The target was a DUF2442 domain-containing protein from Caldilineaceae.

Target sequence: MDRLLHPSSADIAGGYHTADPLTWPPEFVLAVTAVEHVAAHRLRLTFSDGYAREIDFEPFLTSSVHPQIRQFLDLENFLDFRLEDGDLVWGEYELCFAIADLYTGQL

Starting minibinder sequence: SSSSSDAEEILRKFNRLFAKDREEFLENIDELAGEVDEELLEEVEELFESFGYTESMREAFQEFIERVRQ

The predicted pose of the binder on its target:
Amino acid sequence: MDRLLHPSSADIAGGYHTADPLTWPPEFVLAVTAVEHVAAHRLRLTFSDGYAREIDFEPFLTSSVHPQIRQFLDLENFLDFRLEDGDLVWGEYELCFAIADLYTGQL
Amino acid sequence: SSSSSDAEEILRKFNRLFAKDREEFLENIDELAGEVDEELLEEVEELFESFGYTESMREAFQEFIERVRQ
Repeated sequence: MDRLLHPSSADIAGGYHTADPLTWPPEFVLAVTAVEHVAAHRLRLTFSDGYAREIDFEPFLTSSVHPQIRQFLDLENFLDFRLEDGDLVWGEYELCFAIADLYTGQL
Repeated sequence: SSSSSDAEEILRKFNRLFAKDREEFLENIDELAGEVDEELLEEVEELFESFGYTESMREAFQEFIERVRQ
């Protein structure tokens, strides 16, 4: 059980820490640090805190009626992702997700 | 025209900020809002509505609109 100082649990202490810099983690920025294609439209993301999660993007893609989104149902287009500044990105940010949504898997 | 190209750049900057964590978004969104007047905002709104978006992206975009209009 990894219950020690996990940066993602610090949201309780967010705006309420007032004067004790030793209790704040040093300048932690949540980011995607690695991406692995698992199969179809499933990617495994690793985050800057070491957490990893698999996400199936197909439900989001199939639910959209917008051609800008639906083009990523084509696997050739979908697999042309990259990491830019800790963001998972397709194209010129035409498809992107908030880091918190990727972290929780809530698309 | 050139205003359409400007609106695309604003939306791209918004999407880039939206992708960050909430604290970074809030720290930087006012500066982006300061680049946008009401005429440009209307064009950015049209682009945003023509593209697909998540519910959280729509909520963040509404916050951006409010800041442009403040």

All structures and binding outcomes described here were computed rather than measured.

## Design 1

F18E+S50Y was predicted to bind more weakly than the starting binder, which remained the incumbent. Binder F18 had rested against target F97 and A98, and the backbone of binder S50 had hydrogen-bonded to target H66. The variant could not be placed reliably; a charge beside nonpolar residues or extra bulk near H66 may have been responsible.

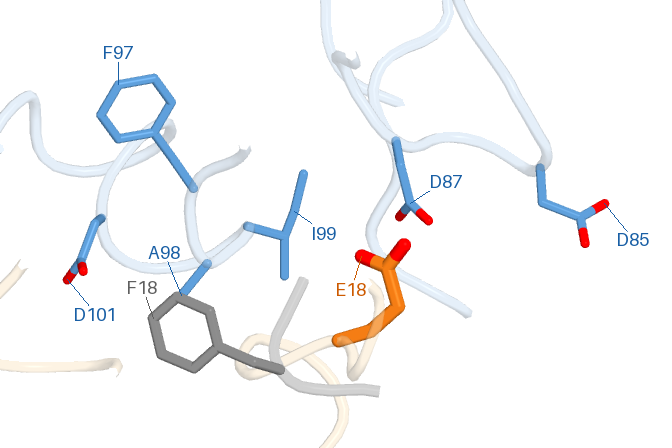
F18E overlaid on the earlier pose, with the old side chain gray, the new one orange and target residues, including F97 and A98, blue. Each close-up shows one of several predicted models, with close polar atoms joined by dashes; the text follows the consensus of the predictions, so the two can differ.

## Design 2

A19E+D21E+G52F+T54V was predicted to weaken binding greatly. Binder A19 had contacted target D87, and binder T54 had lain against target F60 and F97. No dependable pose emerged. Glutamate at position 19 might repel D87, but its effect was not isolated.

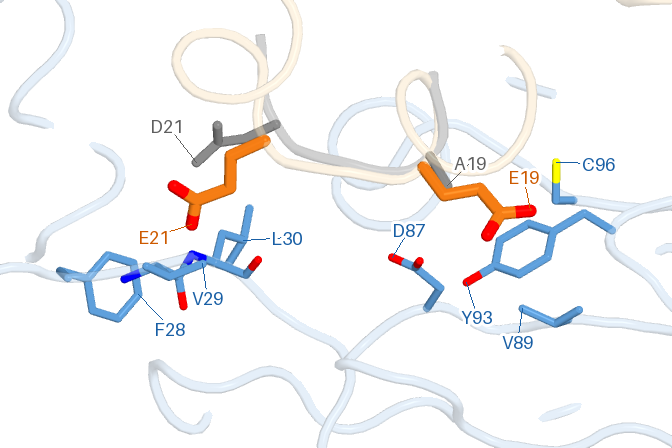
A19E+D21E overlaid on the earlier pose, with target L30, D87 and Y93.

## Design 3

D6S+E55P was predicted to bind much more tightly and became the incumbent. Neither position contacted the target steadily before or after, so direct contacts did not explain the gain. The binder shifted: its R12 reached target E94, and its S50 backbone gained hydrogen bonds to target S64 and V65, while its F18, A19 and T54 lost some packing. Proline may have stabilized the start of helix 4, although D6S could also have contributed.

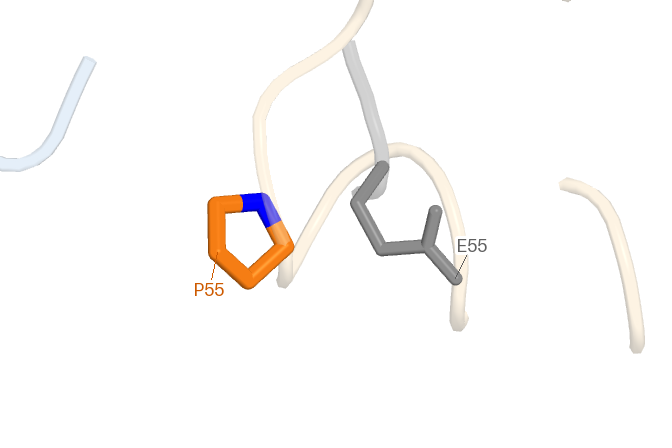
E55P, with no target residue close enough to draw.

## Design 4

With K20A+G52L, the binder was predicted to bind far more weakly than the new incumbent. Binder K20 had formed a salt bridge with target D85, which alanine cannot do, and binder G52 had grazed target F60. The new arrangement was uncertain; the lost charge and a less flexible loop were both plausible causes.

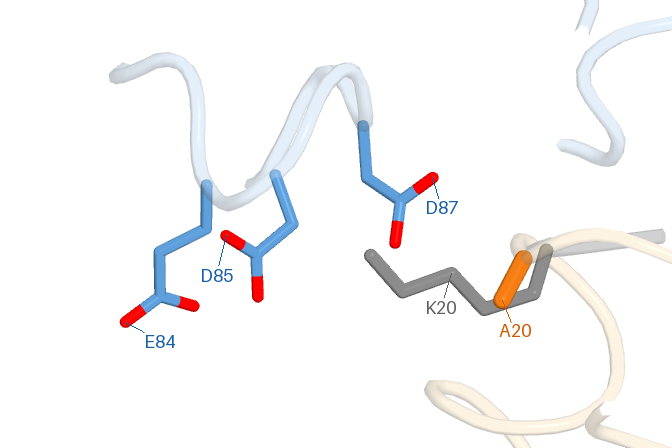
K20A with target E84, D85 and D87.

## Design 5

E8D+F18Y+L47I+Y53R was predicted to weaken binding sharply. Of the original binder residues, only F18 had made substantial contact, with target A98; the others had skimmed target Q68, H66 and F60. Without a reliable new pose, the contacts left the loss unexplained.

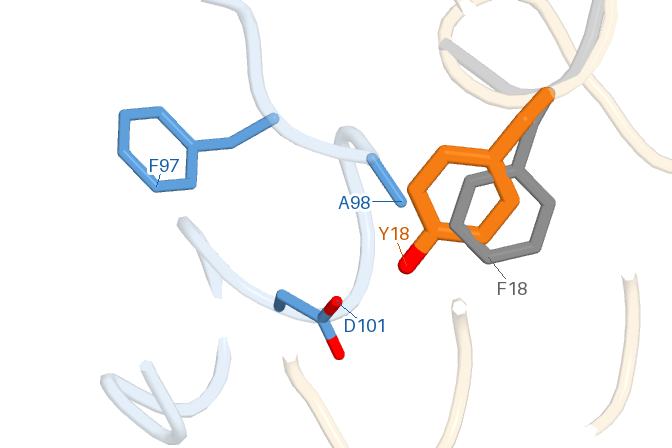
F18Y overlaid on the earlier pose, with target F97, A98 and D101.

## Design 6

The pair N15Y+R16N was predicted to weaken binding greatly. In binder helix 1, N15 had hydrogen-bonded to the target Y93 backbone and contacted target C96, while binder R16 had leaned against Y93. The variant's position was unresolved. A bulky tyrosine and a shortened neighbor may have disrupted this close fit.

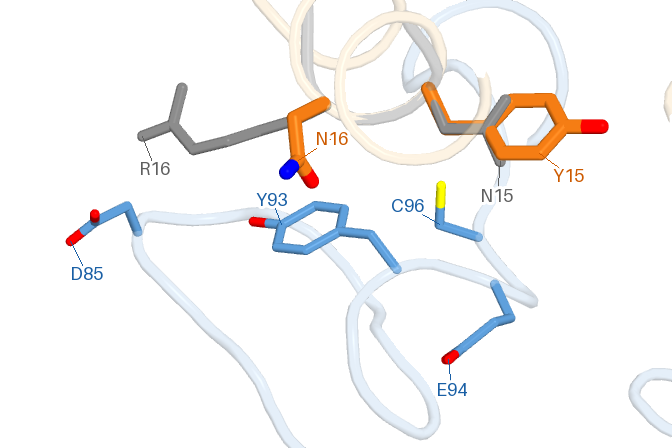
N15Y+R16N overlaid on the earlier pose, with target Y93 and C96.

## Design 7

A19V+G52M was predicted to bind much more weakly. Binder A19 had lightly touched target D87, Y93 and the stretch from C96 to I99, and binder G52 had brushed target F60. No convincing complex was obtained, perhaps because valine crowded a confined site or methionine strained the loop.

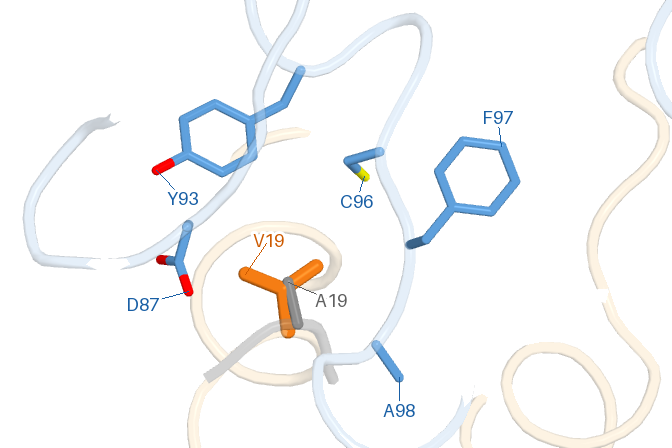
A19V with target D87, Y93, C96, F97 and A98.

## Design 8

F18A+S50N+F51M+Y53M was predicted to strengthen binding greatly, and all four substitutions were carried forward. Binder loop residue M53 packed against target L95, whereas Y53 had only grazed target F60. In binder helix 3, M51 kept only target E94 among the partners of F51, and N50 retained just a backbone hydrogen bond to target H66. Binder A18 scarcely reached target A98.

The pose also moved, bringing binder N15 against target Y93 and binder T54 onto target F60, away from target D101. Flexible methionines and a smaller residue 18 may have let the binder settle better, but no substitution could be credited alone.

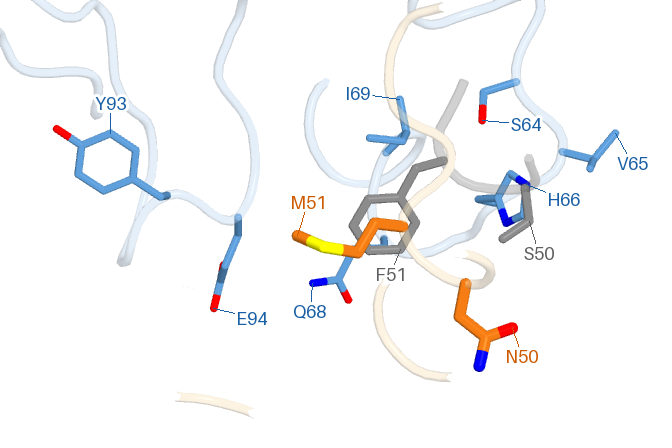
S50N+F51M with target H66, I69 and E94.

## Design 9

R12N+K20E+E23K+M51F was predicted to bind far more weakly than the new incumbent. Binder R12 and K20 had formed salt bridges with target E92 and D87, respectively; binder M51 had contacted target E94, and binder E23 had lacked a steady partner. The variant had no trustworthy pose. Removing one positive charge and reversing another probably suited this acidic surface poorly.

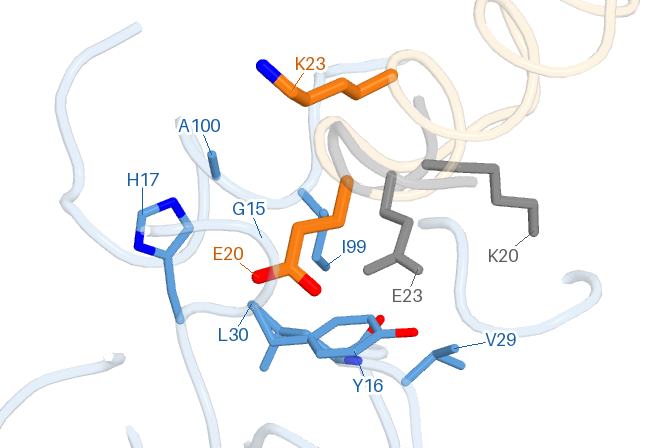
K20E+E23K overlaid on the earlier pose, with target Y16, L30 and I99.

## Design 10

In binder helix 3, L47I+N50E was predicted to weaken binding markedly. Position 47 made no persistent target contact with either side chain. Binder E50 lost the backbone hydrogen bond to target H66 and only skimmed target S64, V65 and H66, suggesting that glutamate fitted this loop poorly.

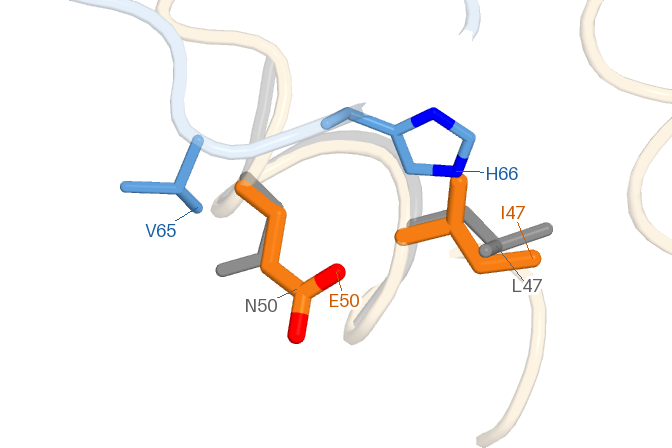
L47I+N50E with target V65 and H66, the old binder overlaid on the new pose.

## Design 11

A binder carrying K20H+N50H was predicted to bind much more weakly. Its H20 contacted target D85 and hydrogen-bonded to target D87, but lacked lysine's salt bridge and its bond to the D85 backbone. Binder H50 lost the bond to target H66, and a shift moved binder M51 from target E94 to H66 and I69. The new contacts apparently did not compensate.

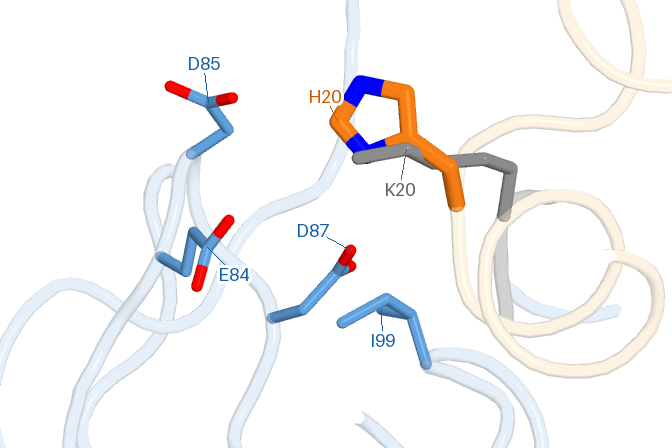
K20H with target E84, D85, D87 and I99.

## Design 12

R16V+M53K was predicted to weaken binding. Binder V16 still touched target Y93 but lost arginine's salt bridge to target D85. Binder K53 exchanged packing against target L95 for hydrogen bonds to the target backbone at Y93 and E94. Either the missing charge pair or the lost nonpolar contact could have accounted for the decline.

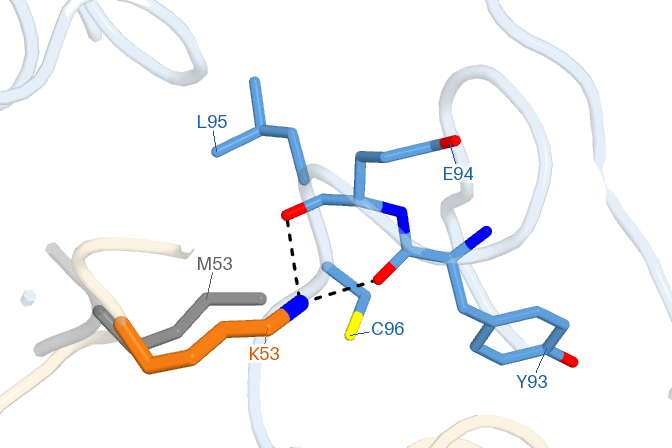
M53K with target Y93, E94, L95 and C96.

## Design 13

E23Q+D37S+F48I+E49R was predicted to bind far more weakly. Only binder E49 had even grazed the target, at H66, and none of the replacements made steady contact. The binder nevertheless shifted, losing contacts from its N15, K20 and M51 to target Y93, D85 and E94 while gaining others at target S64 and H66. The cause was probably indirect, perhaps altered packing within the binder.

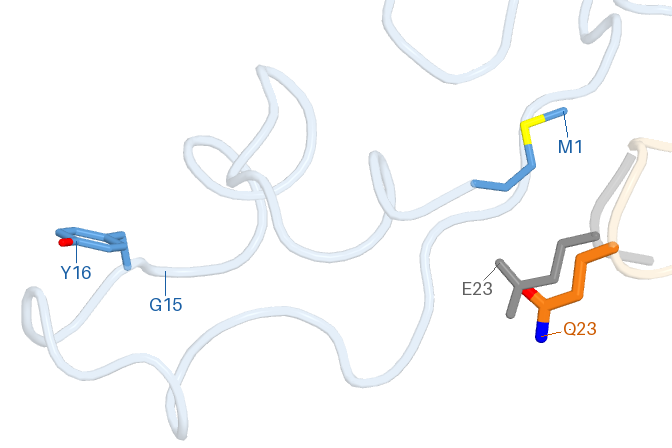
E23Q with target M1, G15 and Y16.

## Design 14

Together, R16H+E23D were predicted to weaken binding greatly. Binder H16 contacted target Y93 and D85, but a hydrogen bond replaced the salt bridge to D85. Binder position 23 still had no steady partner. The loss may have reflected histidine's largely neutral state, although E23D could not be excluded.

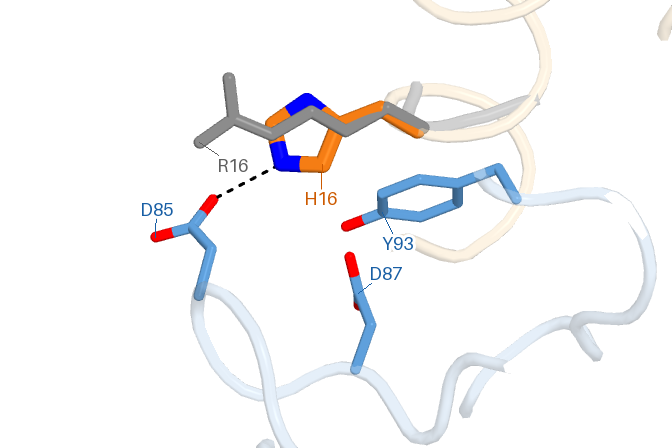
R16H with target D85, D87 and Y93.

## Design 15

N15I+T54Y was predicted to bind much more weakly. Isoleucine could not supply the side-chain hydrogen bond from binder N15 to the target Y93 backbone, and tyrosine may have been too large where binder T54 had met target F60 and F97. The pose was too uncertain to distinguish these explanations.

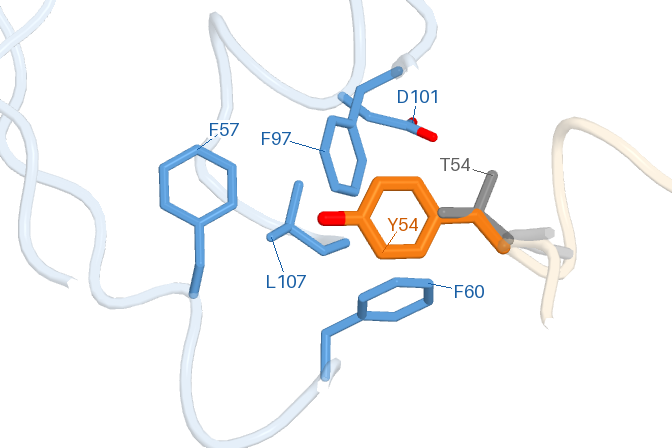
T54Y overlaid on the earlier pose, with target F60, F97 and D101.

## Design 16

L47I+T54S was predicted to bind more tightly and replaced the incumbent. Binder position 47 again lacked steady contact, while binder S54 only brushed target F60, F97 and D101, giving up threonine's packing. The contacts thus did not explain the gain. Because L47I also appeared in design 10, N50E became the likelier cause of that loss.

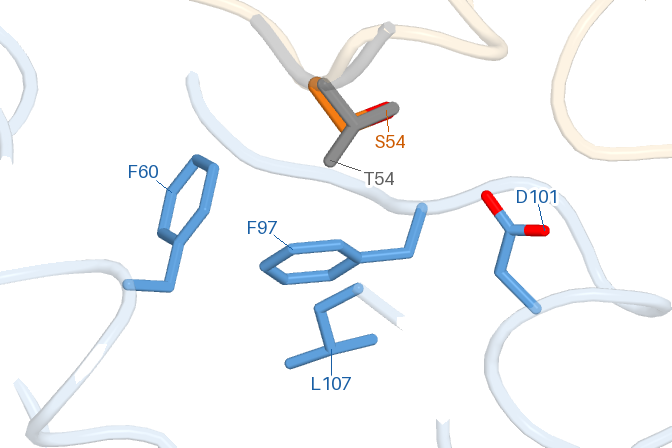
T54S with target F60, F97, D101 and L107.

## What the predictions favored

Design 16 was the best overall and was predicted to bind far more tightly than the starting binder. It carried D6S+F18A+L47I+S50N+F51M+Y53M+T54S+E55P.

Final sequence: SSSSSSAEEILRKFNRLAAKDREEFLENIDELAGEVDEELLEEVEEIFENMGMSPSMREAFQEFIERVRQ

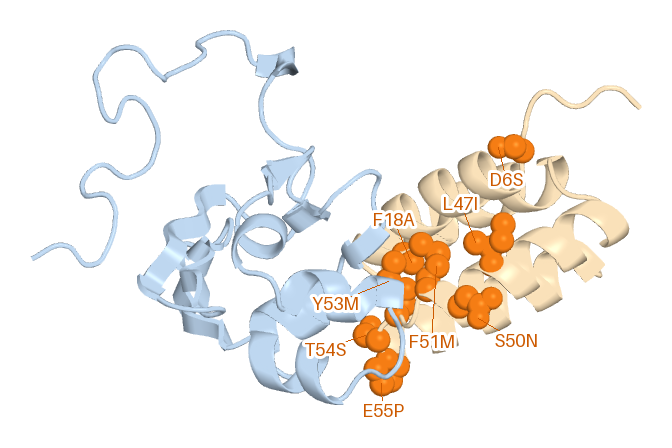
The final complex, with the target pale blue, the binder pale orange and side chains that differ from the start as orange spheres.

The predictions favored long, positive side chains along binder helix 1 and the following loop: R12 paired with target E92, R16 with target E84 and D85, and K20 with target D87. Between them, compact residues were preferred, with binder N15 bonding to the target Y93 backbone and binder A19 bonding backbone to backbone with target I99.

Further along the binder, the predictions favored a small polar residue at 50 beside target H66, methionines at 51 and 53 against target E94 and L95, and serines at 54 and 56, the latter hydrogen-bonding to target D101. Binder S6 and P55 jointly improved predicted binding without steady contacts.

Since substitutions always came in groups, these preferences were inferences. The predictions argued against removing or reversing the binder's positive charges at 12, 16 and 20, enlarging A19 or G52, replacing N15 with a bulky or nonpolar residue, and placing glutamate at 50 or aromatic rings at 50 or 54.